User: The target is a SUI1 domain-containing protein from Nosematidae: MENGLSEQEIKLIKIKVQHVRNKKITKIENIPSGDCDRVLDILKKKMACGGSKHADGTIQIQGDKTHTDIVNIIKTLVEGCRVEMNGRVS
The starting antibody Fv is: VH: EVKLEESGGGLVQPGGSMKLSCATSGFTFKYFAMDWVRQSPEKGLEWVAEIESEFFDYATYYAESVKGRFTISRDDSKRRVYLQMNTLRAEDTGIYYCTGFDEELGGLAYWGQGTLVTVSA VL: DVVMTQTPLSLPVSLGNQASISCRSSQSIVNSGGETYLHWYLQKPGQSPKLLIYKVSNRASGVPDRFSGSGSGTDFTLKISRVEAEDLGVYFCSQTLNNVGTFGSGTKLEIK

Folding the sequences together gives this model.
């Protein structure tokens, strides 16, 4: 129950693999706009890959990173989020 | 409104050099791979070169017919793409289009009006 | 290189009739995700090409539903159900599976 404090919106961050031509990319959607640069920089460094961000809160990184510790990294970087990947929410 | 405007075309002698430029606006340039496509009556539409976005490390790709002679480059801060053409040959004559590759569509979503390059003695 | 073969090269048609253009690729243009990188472009007289259909059957923004694409494997078809004067021009199929794509030779749609 709220006692004069506004409830912060909880974001469901989605991680999925997209194929672009014959390359795979990992898309991470719904990251709050204030967190995008920090998350992108850390992911690029930890995964040793290229990456980009979009104004809509989407981050892309090279390759299929769904077999890495990416979910836990995102949860550490974006406080209070839930993450959906491969049909599972955690 | 998306706009792509090529410039720098004209008449050049065989063996000469020319640099094409493409100014873009109306889309988030840094997210797109950018391509040059040329058109001639003899060969129709022909893919010339592509430069990837920063996401793919600005990797460059060339048709075999231009490899080693042409260099594609981009300036994300100015939203421009360039084609440096060296050792030009008569078969390089054509209209050169600046194009934008859309990853979701998988094809060339944006095309400029083209600039004519004529390689003739 | 992937060769794109279009037929016919010239297609005279009466207004209001259906037009059908064939495109065949010399090899598979399906990516690892199962998507087929086959596109159609229309170049109207005096204009640059414009994307018409992407990934076999998807209409680009603003393209009327009288245009439809179909096909599988290496054989693809563009159909125009009722040709209008604004549909005249040259149609190109294209593949973009890899970074340097290829185009078909074009099909000129003209009034009979």
């Amino acid at each position: 129950m709220e006692n004069g404090l506004s409830e912060q919106e909880i974001k469901l961050i989605k991680i999925k693999v997209q194929h672009v031509r014959n390359k795979k990319i990992t898309k991470i959607e719904n990251i709050p706009s204030g967190d995008c640069d920090r998350v992108l920089d850390i992911l690029k460094k930890k995964m040793a890959c290229g990456g980009s961000k979009h104004a809509d809160g989407t981050i892309q990184i090279q390759g299929d990173k769904t077999h890495t510790d990416i979910v836990n990294i995102i949860k550490t970087l974006v406080e209070g989020c839930r993450v959906e990947m491969n049909g599972r929410v955690s | 409104e998306v706009k792509l405007e090529e410039s720098g075309g004209g008449l050049v002698q065989p063996g000469g050099s020319m640099k094409l430029s493409c100014a873009t606006s109306g889309f988030t340039f840094k997210y797109f791979a950018m391509d040059w496509v040329r058109q001639s009556p003899e060969k129709g539409l022909e893919w010339v070169a592509e430069i990837e976005s920063e996401f793919f490390d600005y990797a460059t790709y060339y048709a075999e017919s231009v490899k080693g002679r042409f260099t594609i480059s981009r300036d994300d801060s100015k939203r421009r793409v360039y084609l440096q053409m060296n050792t030009l040959r008569a078969e390089d004559t054509g209209i050169y289009y600046c194009t934008g590759f859309d990853e979701e569509l998988g094809g060339l979503a944006y095309w400029g009006q083209g600039t004519l390059v004529t390689v003739s003695a | 290189d992937v060769v794109m073969t279009q037929t016919p090269l010239s297609l005279p048609v009466s207004l209001g009739n259906q037009a059908s253009i064939s495109c065949r690729s010399s090899q598979s243009i399906v990516n690892s995700g199962g998507e087929t990188y086959l596109h159609w472009y229309l170049q109207k007289p005096g204009q640059s090409p414009k994307l018409l259909i992407y990934k076999v059957s998807n209409r680009a923004s603003g393209v009327p539903d009288r245009f439809s694409g179909s096909g599988s494997g290496t054989d693809f078809t563009l159909k125009i159900s009722r040709v209008e004067a604004e549909d005249l021009g040259v149609y190109f199929c294209s593949q973009t599976l890899n970074n340097v794509g290829t185009f078909g030779s074009g099909t000129k749609l003209e009034i009979k």
Where do they meet?

Expert: The structures, and every verdict on whether binding rises, falls or holds, come from computation rather than measurement. Numbering is sequential along each chain, with H: for heavy, L: for light and no prefix for target residues.

The site centers on the target's R21–N22 loop and nearby strands. R21 forms salt bridges with H:E50 and H:E52, while H:F101, L:N31 and L:Y37 pack around it. H:F55 and H:F56 cover the strand surface near I25.

User: What do H:E103->L and L:N31->R do?

Expert: The pair is predicted to be strongly deleterious, leaving no reliable pose. H:E103 packs against V20, and L:N31 hydrogen-bonds to the R21 backbone. A long, positive arginine may fit poorly beside R21, though either mutation could be responsible.

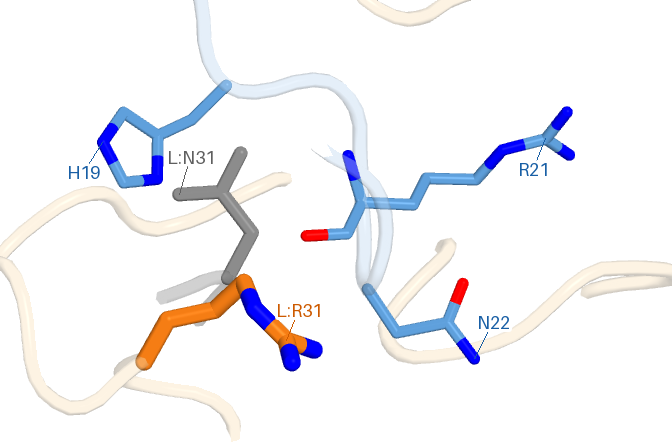
L:N31->R is shown near H19, R21 and N22, with the old side chain gray, the new one orange and target residues blue. Each close-up shows one of several predicted models, with close polar atoms joined by dashes; a bond that most other predictions lack is treated as absent in the text.

User: What about H:F56->H, L:N31->E, L:Y37->V and L:L97->W?

Expert: This variant is also predicted to be highly deleterious, and its placement is uncertain. It alters both side chains that hydrogen-bond to the R21 backbone, along with H:F56's packing on K23 and I25 and L:L97's on N22. No single cause can be separated out.

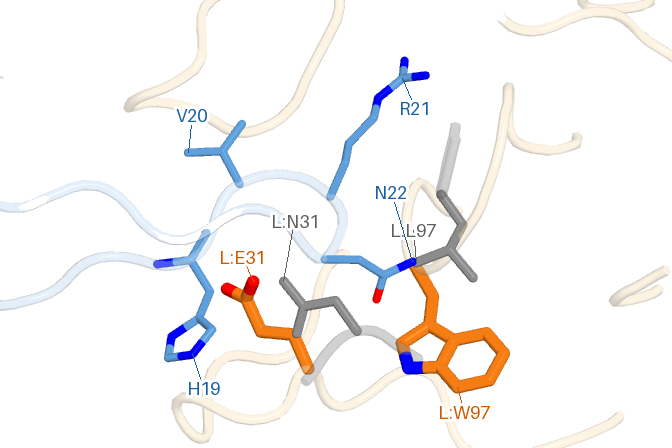
L:N31->E and L:L97->W are shown with H19, V20, R21 and N22.

User: And H:F32->Y with L:N99->H?

Expert: The predicted effect is neutral, so the starting design stays. H:32 makes no lasting contact either way. L:H99 hydrogen-bonds to and packs against R21, which the asparagine only grazes, but H:E52 loses its salt bridge to R21. These changes may cancel.

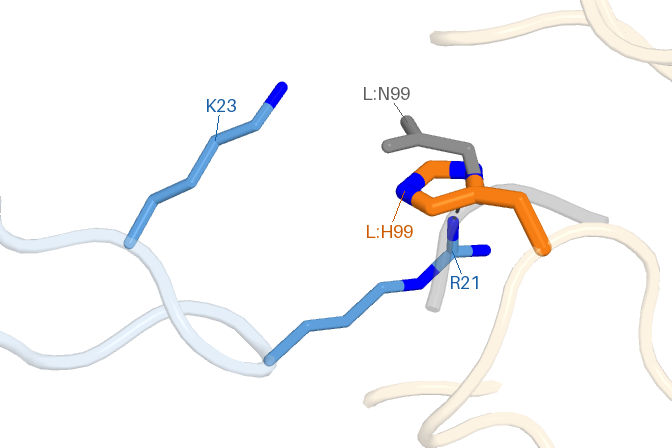
L:N99->H is shown beside R21 and K23.

User: How do L:S32->V and L:Y37->N fare?

Expert: They are predicted to be deleterious. L:32 remains marginal, while the shorter L:N37 hardly reaches R21, giving up the tyrosine's hydrogen bond and packing. L:N31 and L:L97 lose packing too, suggesting that the tyrosine helps seat the target loop.

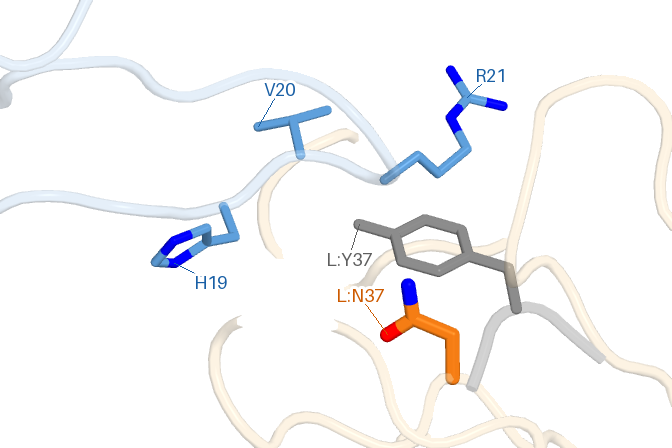
L:Y37->N is shown with H19, V20 and R21.

User: What happens with H:E52->D and H:E103->Y?

Expert: Together they are predicted to be beneficial, giving the best design so far. H:D52 keeps the salt bridge to K23 but not to R21. H:Y103 still packs on V20, and its ring may suit that nonpolar side chain better than glutamate does. The light chain also gains hydrogen bonds to H19 and R21. The two mutations share the credit.

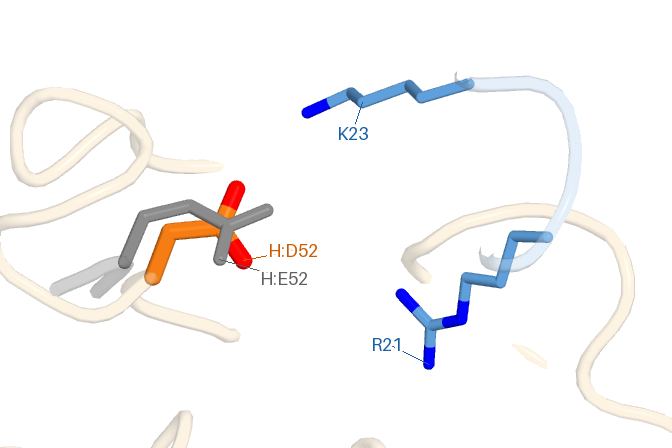
H:E52->D is shown beside R21 and K23.

User: On that design, what about H:F56->L and L:N31->R?

Expert: The prediction is strongly deleterious, with no dependable pose. Leucine removes the ring lying against K23 and I25, and arginine again replaces the asparagine that holds the R21 backbone. Both variants carrying L:R31 fare badly, although neither isolates it.

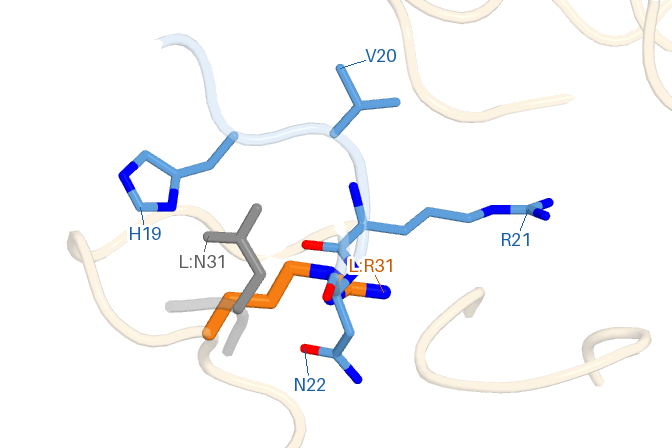
L:N31->R is shown near H19, V20, R21 and N22, with the variant laid onto the earlier pose.

User: And H:E104->P, L:S32->A and L:N99->G?

Expert: These are predicted to be deleterious. H:P104 trades a salt bridge with K27 for a backbone hydrogen bond to Q18 and packing on Q60. L:A32 loses the serine's hydrogen bond to H19, and L:G99 meets R21 through its backbone instead of packing. The pose shifts, and hydrogen bonds to Q62 disappear. The new contacts apparently fail to compensate.

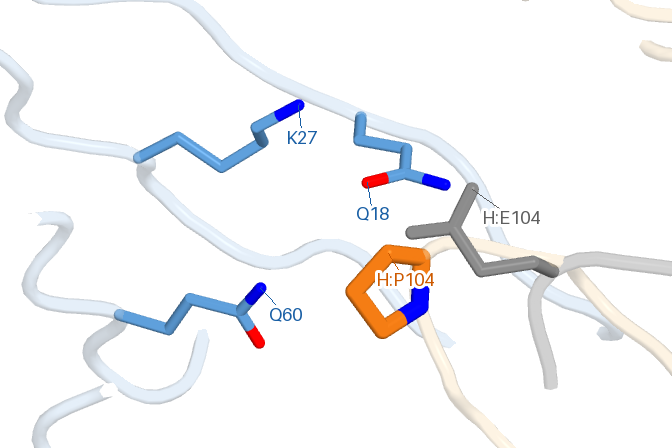
H:E104->P is shown with Q18, K27 and Q60.

User: What do L:S32->G and L:Y37->H give?

Expert: The pair is predicted to be neutral and is not kept. L:G32 gives up the hydrogen bond to H19, and L:H37 packs on V20 instead of holding R21. Hydrogen bonds from L:N31 to R21 and from the heavy chain to Q62 also go. A salt bridge from H:D52 to R21 and extra packing by H:F55 and H:F56 may offset these losses.

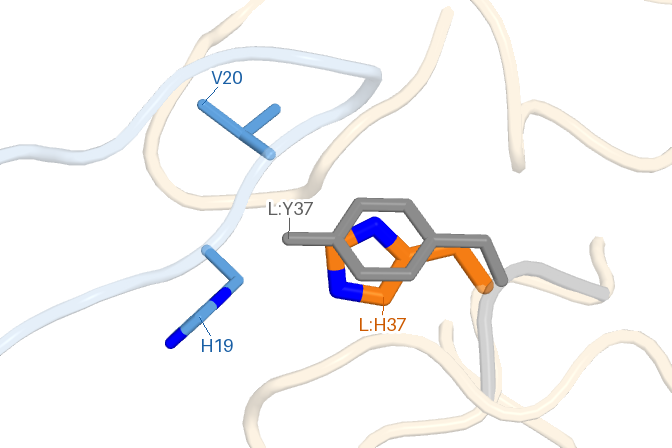
L:Y37->H is shown near H19 and V20, with the old binder laid onto the new pose.

User: How about H:D52->G, H:F56->K, H:D57->N and H:F101->Y?

Expert: A strongly deleterious effect is predicted, and no convincing pose emerges. Removing the acid paired with K23 while placing a lysine nearby plausibly turns attraction into repulsion. The residues touching Q62 and R21 change too, so the cause is uncertain.

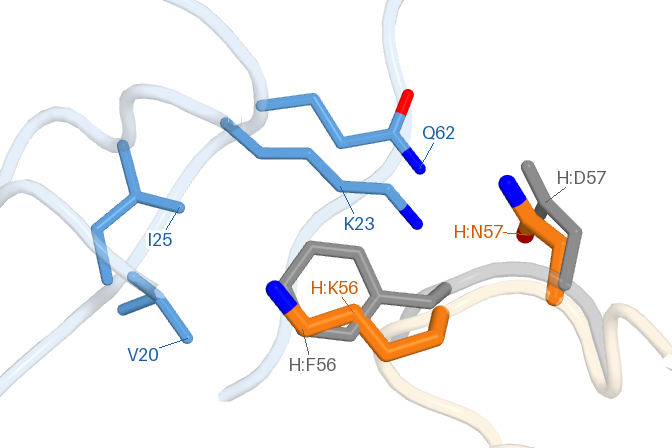
H:F56->K and H:D57->N are shown with V20, K23, I25 and Q62, with the variant laid onto the earlier pose.

User: And H:F56->K with H:F101->V and L:N31->D?

Expert: This combination is likewise predicted to be highly deleterious, without a trustworthy pose. Lysine again replaces the ring beside K23 and I25, while both other mutations alter residues cradling R21. Keeping H:D52 is not enough here.

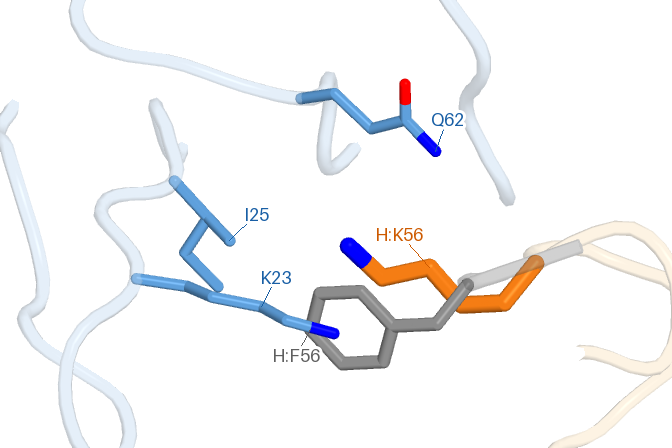
H:F56->K is shown near K23, I25 and Q62, with the variant laid onto the earlier pose.

User: What about H:E50->G and L:Y37->R?

Expert: They are predicted to be severely deleterious, and the pose is unresolved. R21 loses its acidic partner H:E50, and a positive side chain replaces the tyrosine against it. Both changes probably make the pocket less welcoming to arginine.

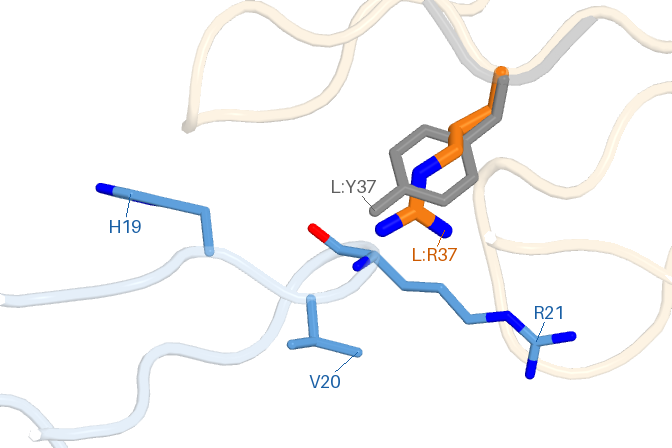
L:Y37->R is shown near H19, V20 and R21, with the variant laid onto the earlier pose.

User: How do H:Y31->F, H:F101->E, H:Y103->F and L:L97->V do?

Expert: The set is predicted to be strongly deleterious, with no reliable placement. The original residues pack on H54, R21, V20 and N22, respectively. Glutamate might seem a natural partner for R21, but H:101 may need to supply nonpolar surface instead. The other mutations could also contribute.

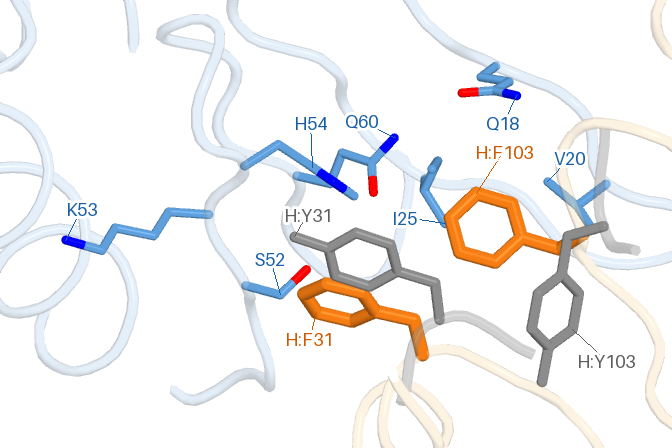
H:Y103->F and H:Y31->F are shown with Q18, V20, I25, S52, K53, H54 and Q60.

User: And L:N31->D with L:L97->F?

Expert: The predicted effect is again strongly deleterious. L:D31 loses the hydrogen bond and packing at R21, and L:F97 only brushes R21 and N22, where leucine packs on N22. Neighboring backbone hydrogen bonds to H19 and R21 vanish too. Aspartate lacks asparagine's side-chain donor, which may matter more here than complementary charge.

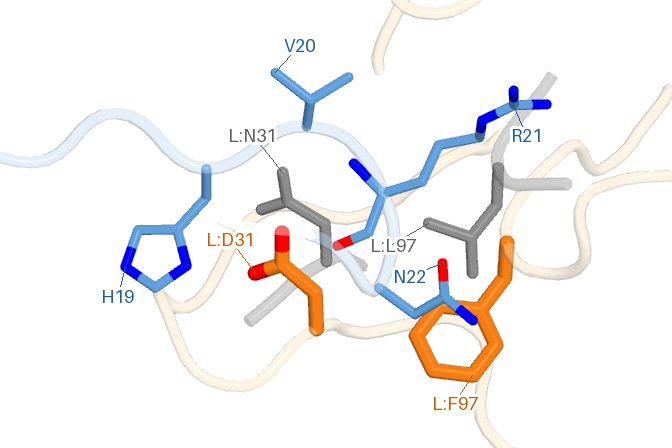
L:N31->D and L:L97->F are shown with H19, V20, R21 and N22.

User: What happens with H:K30->E, H:F101->L, L:S32->G and L:G101->S?

Expert: This variant is predicted to be beneficial and becomes the best design so far. H:L101 preserves packing on R21, so a ring is not essential there. H:30 has no steady contact before or after, L:S101 merely grazes R21, and L:G32 drops the hydrogen bond to H19. H:F55 and H:F56 gain packing on G50 and Q62, while packing on H54 and hydrogen bonds to Q62 are lost. These contacts do not clearly explain the gain.

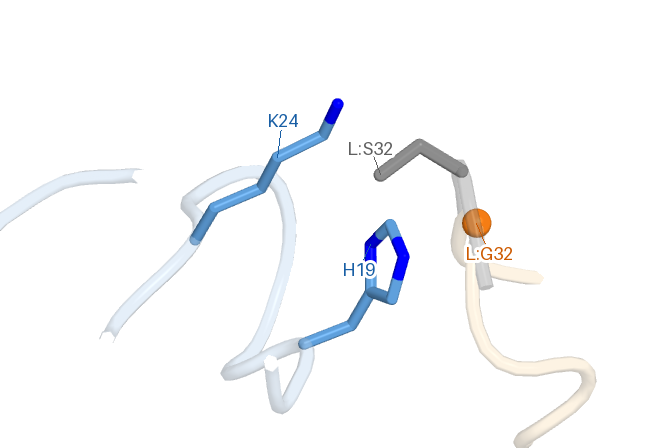
L:S32->G is shown near H19 and K24.

User: From there, what about H:Y31->N, H:L108->F and L:N99->D?

Expert: They are predicted to be beneficial and are carried forward. H:31 goes from skimming K53 to no stable contact, and H:108 has none either way. L:D99 hydrogen-bonds to N22, which the asparagine scarcely touches, and L:L97 gains a backbone hydrogen bond with N22. A firmer hold on that loop may outweigh H:Y61's lost hydrogen bond to K23.

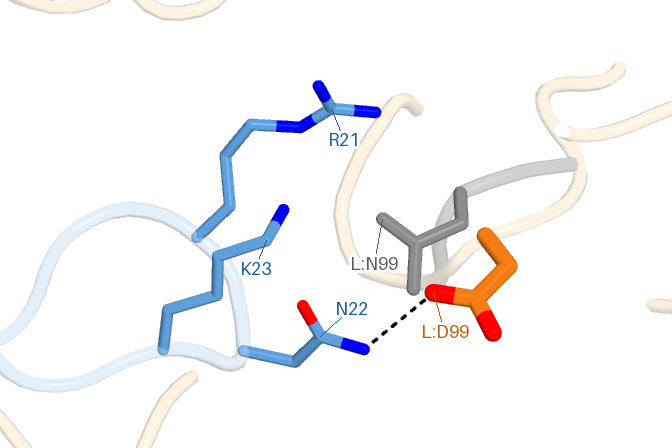
L:N99->D is shown beside R21, N22 and K23.

User: And H:F55->L with H:D57->S?

Expert: The pair is predicted to be beneficial and is kept. H:L55 still packs on I25, G51, Q60 and I61, but releases G50, S52 and Q62. H:S57 hydrogen-bonds to Q62, where the aspartate has no steady contact. H:E54 gains a salt bridge to K44 and a backbone hydrogen bond with G51, and H:N31 packs on H54, though L:D99 lets go of N22. Smaller side chains may let this heavy-chain loop settle closer.

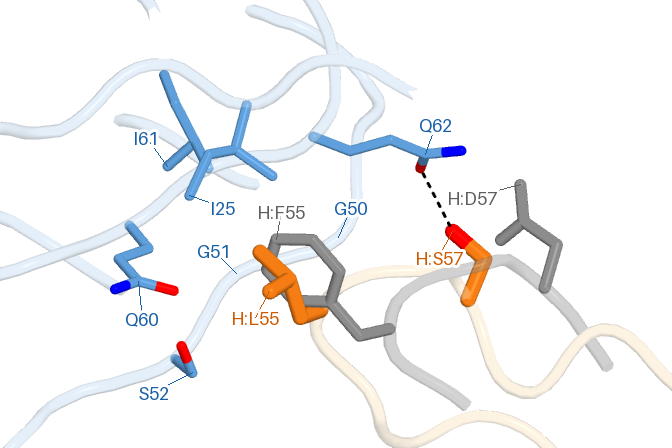
H:F55->L and H:D57->S are shown with I25, G50, G51, S52, Q60, I61 and Q62.

User: Which design is best overall?

Expert: That last variant, which has a confidently modelled interface and is predicted to bind far better than the start: VH: EVKLEESGGGLVQPGGSMKLSCATSGFTFENFAMDWVRQSPEKGLEWVAEIDSELFSYATYYAESVKGRFTISRDDSKRRVYLQMNTLRAEDTGIYYCTGLDYELGGFAYWGQGTLVTVSA VL: DVVMTQTPLSLPVSLGNQASISCRSSQSIVNGGGETYLHWYLQKPGQSPKLLIYKVSNRASGVPDRFSGSGSGTDFTLKISRVEAEDLGVYFCSQTLNDVSTFGSGTKLEIK

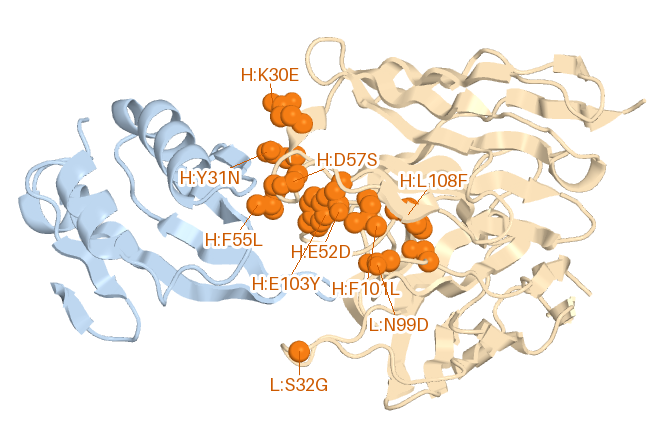
The whole final complex is shown with the target pale blue, the binder pale orange and side chains differing from the start as orange spheres.

User: What does this target want from a binder?

Expert: The predictions favor a close-fitting pocket for R21, with an acid at H:50, phenylalanine or leucine at H:101, and L:N31 and L:Y37 hydrogen-bonding to the target backbone. Histidine at L:37 appears tolerable. Alongside, L:L97 packs on R21 and N22, and H:Y103 covers V20.

On the strands, they favor H:F56 and the smaller hydrophobic H:L55 against I25, acids at H:52 and H:54 for K23 and K44, and a small polar H:S57 for Q62.

They argue against adding positive charge beside R21 or K23, putting any charge at L:31, and replacing H:F56 or L:L97. Because every variant combines mutations, these preferences are inferences from the overall pattern.